A Minibinder for a Bacterial Acyltransferase

Our target is a bacterial acyltransferase, or possibly one domain of it: MKRFIHVYVRHFILSIITLWYIHFYKMNIHKSVRISLKAKLDKTNPKGVHIGAGTYIAFGSVILTHDMCRDIHKDVRIGENCFIGGNSIIMPGVTLGDSCIVAAGAVVTKDVSSGTIVAGNPAVAIRTNIKTKALGILINE

The site is a largely hydrophobic helical stretch, with polar side chains toward either end. We start from a three-helix binder of 65 residues: SEAEEHDRQPMRAIRKVARALDAGASRKEIRRRQIRVARLPLKFTPGDEEFRRILKFLIRELEAQ

This is the structural model for those sequences.
């Protein structure tokens, strides 16, 4: 299995994507954030994107920082060590705390407290008081 | 917009590295495409000396392999 070169090249890709969002778009993203190629971060209000260290944004995820109906910028703030699940949507103005997990396909319309797993549309808390490490990996107690 | 235009080229180049990797391309070909990914943003970030230093460092590291 040619797995070492695949891992190395994938880390290169993810690092460049993060650097591109930070330096070209001026998004407020910690350099350790990992963002899938297929994620869509709102480029119409890039300075409204705030993502803390160790957070992972999975494929198909959408982070919106512009309320198009009212033509208003609304920042999204995502804490540290979160996992934003595939094909989820974070609506404008939402704040997620640290160690949050957004389940795949969830539509987050309201703030989420730290250490919380949310799921569904609209997303609701399904578990609280969780701990995560880098990339939002759940820590077993 | 012009920002969207300037974003398309680097993103396309990144996707080409990913596709070449998945297709089992040679290390030499993958490295060539990685160098292009690092060089391309230099066109679009003339005032960002910190980012340009990072990109030039990555290019040197890739060329030394």
């Amino acid at each position: 299995m040619k797995r070492f070169i695949h891992v190395y090249v994938r880390h290169f890709i993810l690092s460049i994507i993060t650097l591109w969002y930070i330096h070209f778009y001026k998004m407020n993203i910690h350099k350790s954030v990992r963002i899938s190629l297929k994620a869509k971060l709102d480029k119409t209000n890039p300075k409204g994107v705030h993502i803390g260290a160790g957070t992972y944004i999975a494929f198909g995820s959408v982070i919106l920082t512009h309320d198009m109906c009212r033509d208003i910028h609304k920042d999204v703030r995502i804490g540290e060590n979160c996992f934003i699940g595939g094909n989820s949507i974070i609506m404008p103005g939402v704040t997620l705390g640290d160690s949050c997990i957004v389940a795949a396909g969830a539509v987050v319309t309201k703030d989420v407290s730290s250490g919380t797993i949310v799921a569904g549309n609209p997303a609701v808390a399904i578990r609280t008081n969780i701990k995560t490490k880098a990339l939002g990996i759940l820590i077993n107690e | 917009s012009e920002a969207e235009e300037h974003d398309r080229q680097p993103m396309r180049a990144i996707r080409k590295v990913a596709r070449a990797l998945d297709a089992g391309a040679s290390r030499k070909e993958i490295r060539r495409r990685q160098i292009r990914v690092a060089r391309l943003p230099l066109k679009f970030t003339p005032g960002d000396e910190e980012f340009r230093r990072i990109l030039k460092f990555l290019i040197r590291e890739l060329e030394a392999q």

Every structure and every effect on binding here is computed rather than measured. Each mutant is built on, and compared with, the best design so far, which I call the parent.

We begin with Q34L and E50N, which greatly weaken predicted affinity. In the parent, Gln34 rests on the target's Phe12, and Glu50 just grazes its His23. The mutant cannot be placed reliably on the target, so we have no new contacts to inspect.

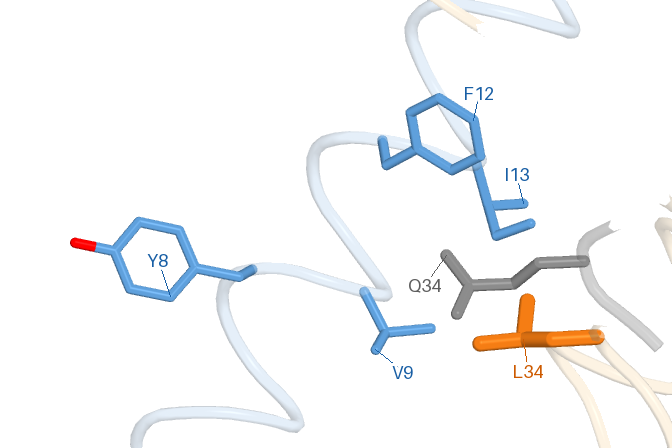
Q34L near target Val9 and Phe12, with the old side chain gray, the new one orange and target residues blue. Each close-up shows one of several predicted models, with close polar atoms joined by dashes; the text follows the consensus of the predictions, so the two can differ.

Next to the parent, the mutant with D48Q and I54S is predicted to bind far worse. Binder Asp48, in a loop, hydrogen-bonds to target His23 and pairs with its Lys26, while binder Ile54 covers target Leu19. Losing both a charge and a hydrophobic side chain may be why no clear binding mode emerges.

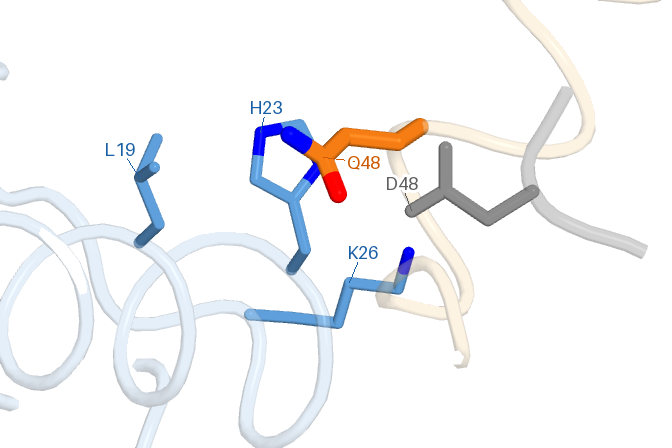
D48Q overlaid on the parent's pose, with target Leu19, His23 and Lys26.

Modelling places M11A with F51G far below the parent. Binder Met11 only brushes the target, but Phe51, on the third helix, lies against target Leu19, Trp20 and His23. Glycine removes that ring entirely, a plausible reason the complex becomes uncertain.

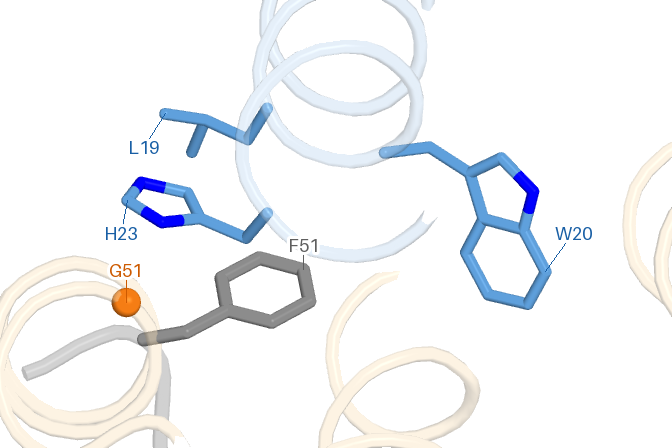
F51G with target Leu19, Trp20 and His23.

Where A18V and P41K are made, predicted affinity drops steeply. Binder Ala18 skims target Ile13 and Leu37, and binder Pro41 sits on target Trp20. Valine may crowd the interface, and lysine brings charge to a greasy patch, though we have no trustworthy structure to check.

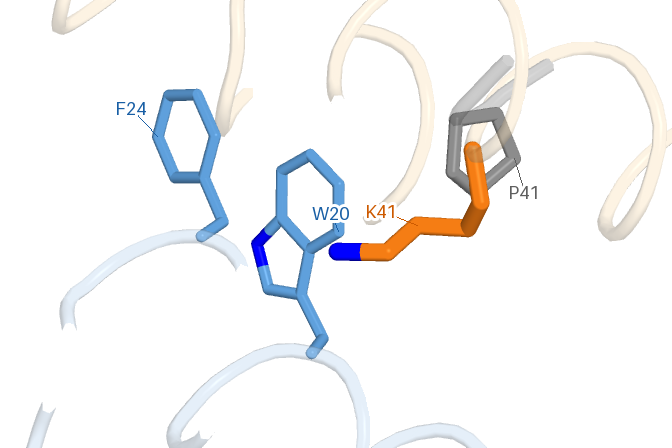
P41K overlaid on the parent's pose, with target Trp20 and Phe24.

The mutant with L62I and Q65F is expected to bind worse. Near the binder's C-terminus, isoleucine keeps leucine's contact with target Phe12, while phenylalanine trades glutamine's hydrogen bond to target Tyr8 for packing. Perhaps that is a poor exchange. The starting design remains our parent.

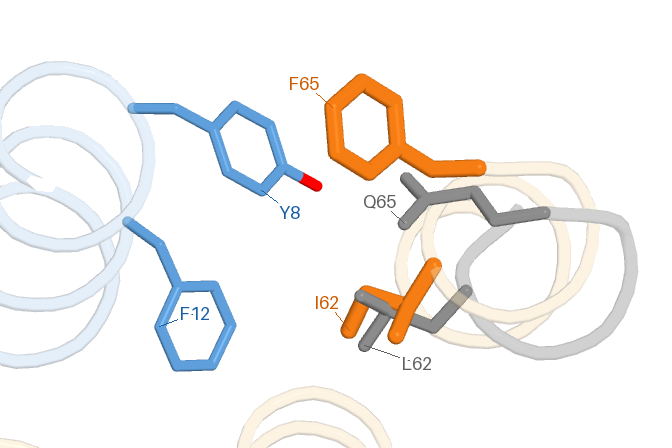
Q65F and L62I with target Tyr8 and Phe12.

Now take D7A and V17L, which greatly improve predicted affinity. On the binder's first helix, Asp7 hydrogen-bonds to target Trp20 and Tyr25 and forms a salt bridge with its Lys43; alanine simply rests against target Phe24. Binder Val17 meets target Ile13, whereas the longer leucine also reaches Val9 and Phe12.

Elsewhere, the binder's Asp48 loses its salt bridge and its Phe51 leaves target Trp20. Fuller hydrophobic coverage may outweigh these losses, although we cannot credit either mutation alone. We carry both forward in the new parent.

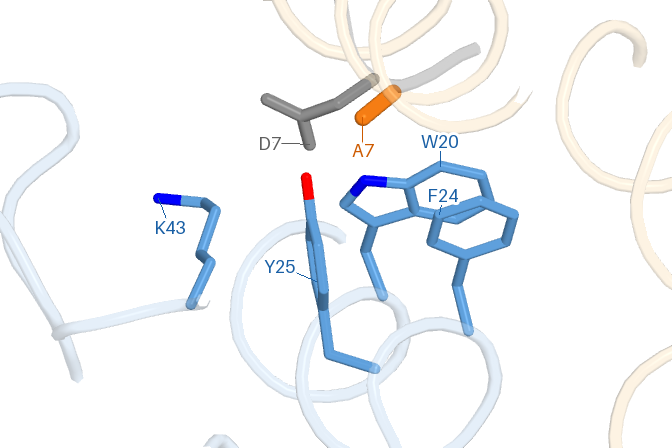
D7A with target Trp20, Phe24, Tyr25 and Lys43.

Compared with this parent, A7M with P41I binds far worse in the prediction. Binder Ala7 and Pro41 lie against target Phe24 and Trp20 respectively. The replacements are hydrophobic too, yet no dependable complex appears, so there may be little room beside those rings.

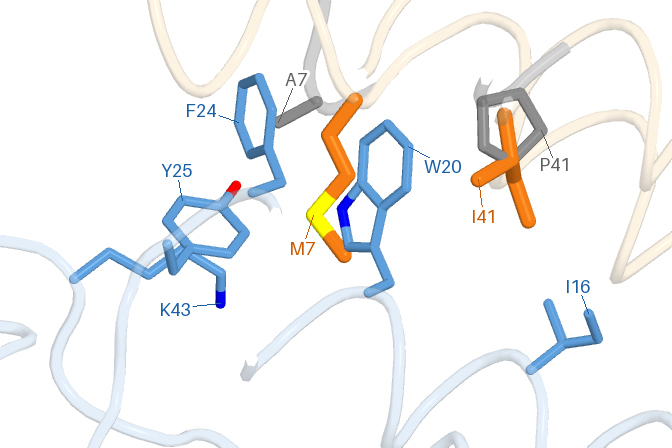
A7M and P41I with target residues including Trp20 and Phe24.

The calculation puts H6Q with D48Y far beneath the parent, with its placement unresolved. The binder's His6 hardly reaches target Trp20, whereas its Asp48 still hydrogen-bonds to target His23. A bulky tyrosine may be unable to reproduce that close polar contact.

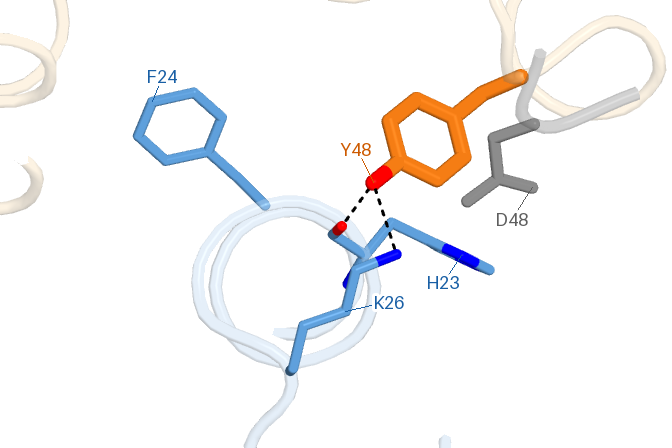
D48Y with target His23, Phe24 and Lys26.

With Q34Y and L55F, the binder's computed affinity falls sharply. In the parent, Gln34 leans on target Phe12, and Leu55 is barely within reach of target Ile16. Aromatic rings offer more surface but may not fit here; the mutant's geometry is too doubtful to tell.

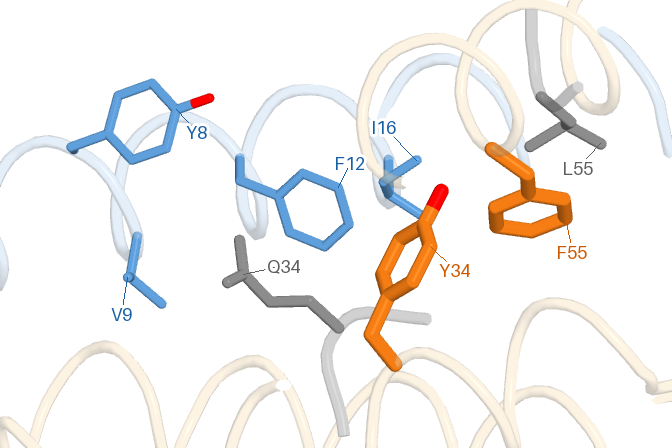
Q34Y and L55F overlaid on the parent's pose, near target Phe12 and Ile16.

The mutant carrying A7P and Q34R is predicted to bind much worse, and has no convincing position on the target. The original side chains touch target Phe24 and Phe12. Proline could distort the first helix, and arginine would bring a charge to a hydrophobic surface.

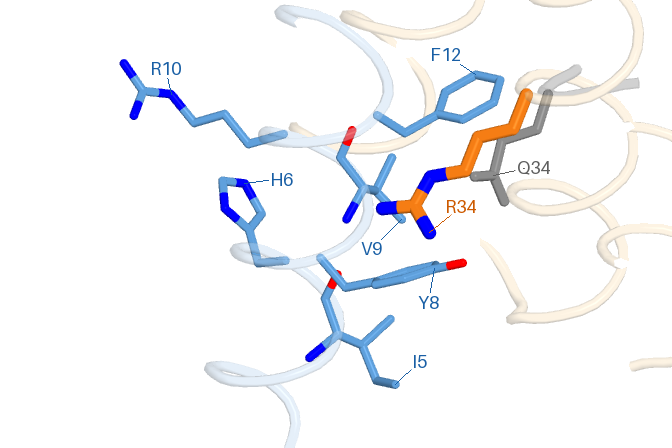
Q34R overlaid on the parent's pose, near target Tyr8, Val9 and Phe12.

Consider P10L and D22Q, which strongly reduce modelled affinity. Binder Pro10 sits against target Trp20, and binder Asp22 hydrogen-bonds to the target's His6. Leucine may be too long, and glutamine gives up a negative charge near target Arg10, but the new contacts cannot be established.

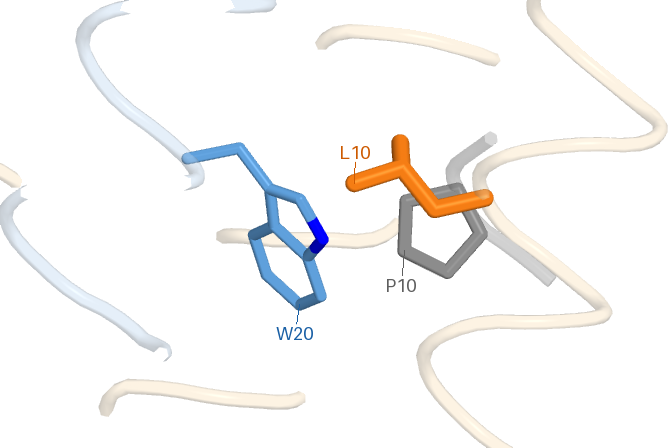
P10L overlaid on the parent's pose, with target Trp20.

Beside the parent, L17Y with Q34F is expected to bind far less well. Binder Leu17 nestles among target Val9, Phe12 and Ile13, sharing Phe12 with binder Gln34. Adding two rings could overfill that patch, which would fit the lack of a well-defined complex.

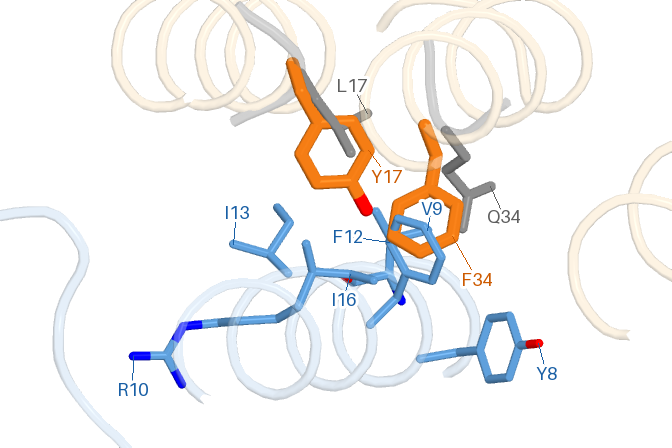
L17Y and Q34F overlaid on the parent's pose, near target Val9, Phe12 and Ile13.

The prediction ranks P10V with I30V above the parent. Each valine keeps its predecessor's partner: target Trp20 for position 10, and target Val9 for position 30. The differences appear elsewhere. Binder Asp48 regains its salt bridge to target Lys26, binder Phe51 returns to target Trp20, and binder Glu50 settles against target His23. Meanwhile, the binder's Met11 and Phe44 let go of Trp20, and Phe44 also leaves target Phe24. This suggests a subtle reseating, which either mutation might cause. Both go into the new parent.

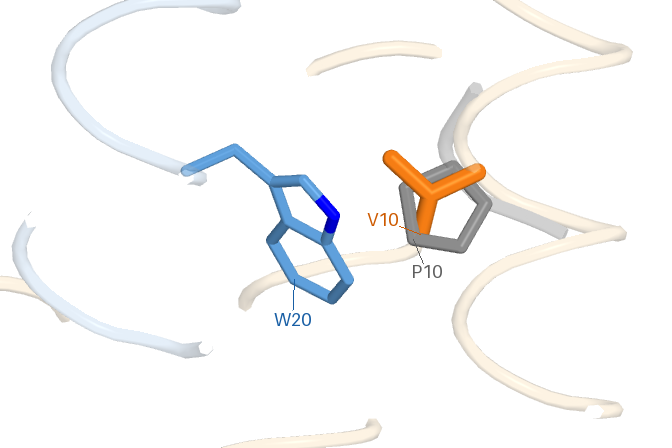
P10V with target Trp20.

When V10W and F51Q are made, expected affinity plunges. The binder's Val10 and Phe51 both contact target Trp20. Tryptophan may crowd it, while glutamine gives up aromatic packing there and on target Leu19 and His23. No reliable arrangement is found.

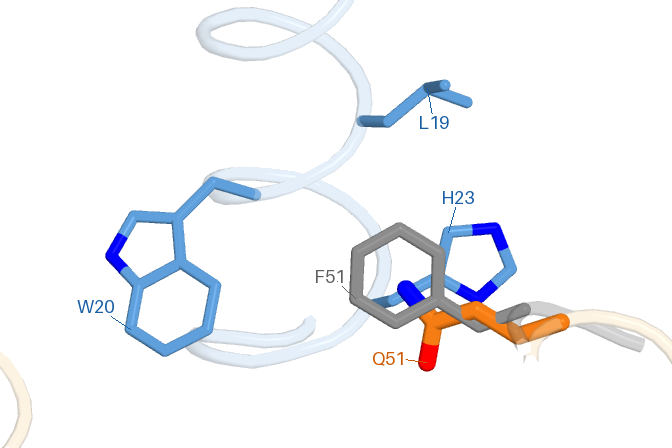
F51Q overlaid on the parent's pose, with target Leu19, Trp20 and His23.

The mutant with Q34L and D48P is computed to bind far worse, with no definite fit to the target. Binder Gln34 now touches target Val9 as well as Phe12. Leucine would remove its polar tip, and proline cannot supply Asp48's hydrogen bond or salt bridge. Either loss could matter.

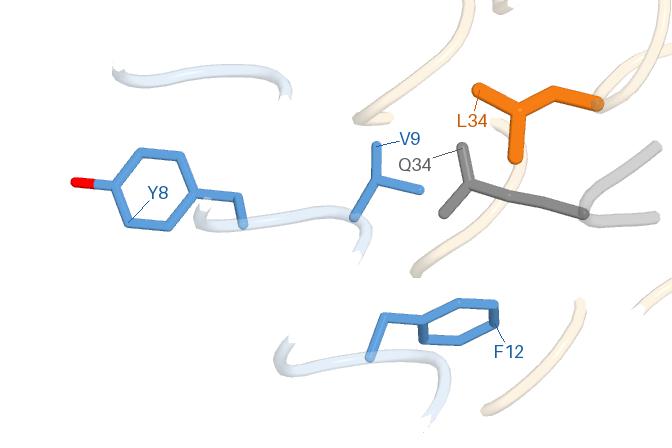
Q34L with target Tyr8, Val9 and Phe12.

As for T45Y and F51L, they greatly lower predicted affinity and leave the pose in doubt. Thr45, in the binder's loop, only grazes target Trp20 and Phe24. Tyrosine may intrude there, and leucine may cover target Leu19, Trp20 and His23 less well than a flat ring.

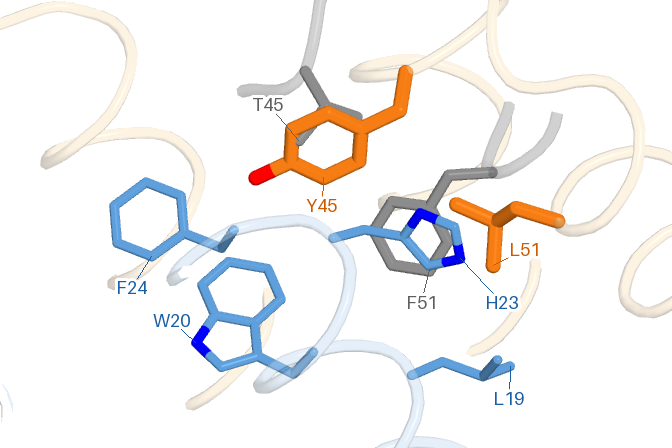
F51L and T45Y with target Leu19, Trp20, His23 and Phe24.

Our best design therefore carries D7A, P10V, V17L and I30V. Its interface is confidently modelled, and it is predicted to bind far better than the start: SEAEEHARQVMRAIRKLARALDAGASRKEVRRRQIRVARLPLKFTPGDEEFRRILKFLIRELEAQ

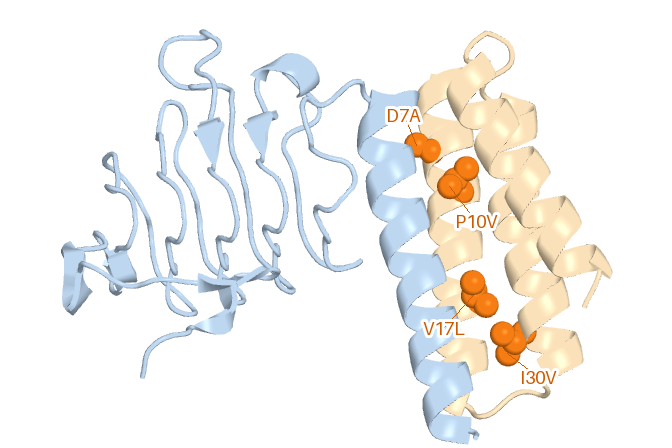
The final complex, with the target pale blue, the binder pale orange and side chains that differ from the start as orange spheres.

So what does this target want? The predictions favor modestly sized nonpolar side chains along its hydrophobic face: Leu17 against target Val9, Phe12 and Ile13, Val30 against target Val9, and Val10 and Pro41 against target Trp20, with a small alanine at binder position 7. The binder's Ile14, Leu21, Val37, Ile54 and Leu62 extend that surface.

They also favor keeping the binder's aromatic Phe51 and its Gln34, with acidic side chains at the edges, where Asp48 meets target His23 and Lys26, and Asp22 meets target Arg10. They argue against large rings at binder positions 10, 17 and 34, positive charges at 34 and 41, and shrinking Phe51. Because the mutations all come in pairs, each of these preferences remains an inference.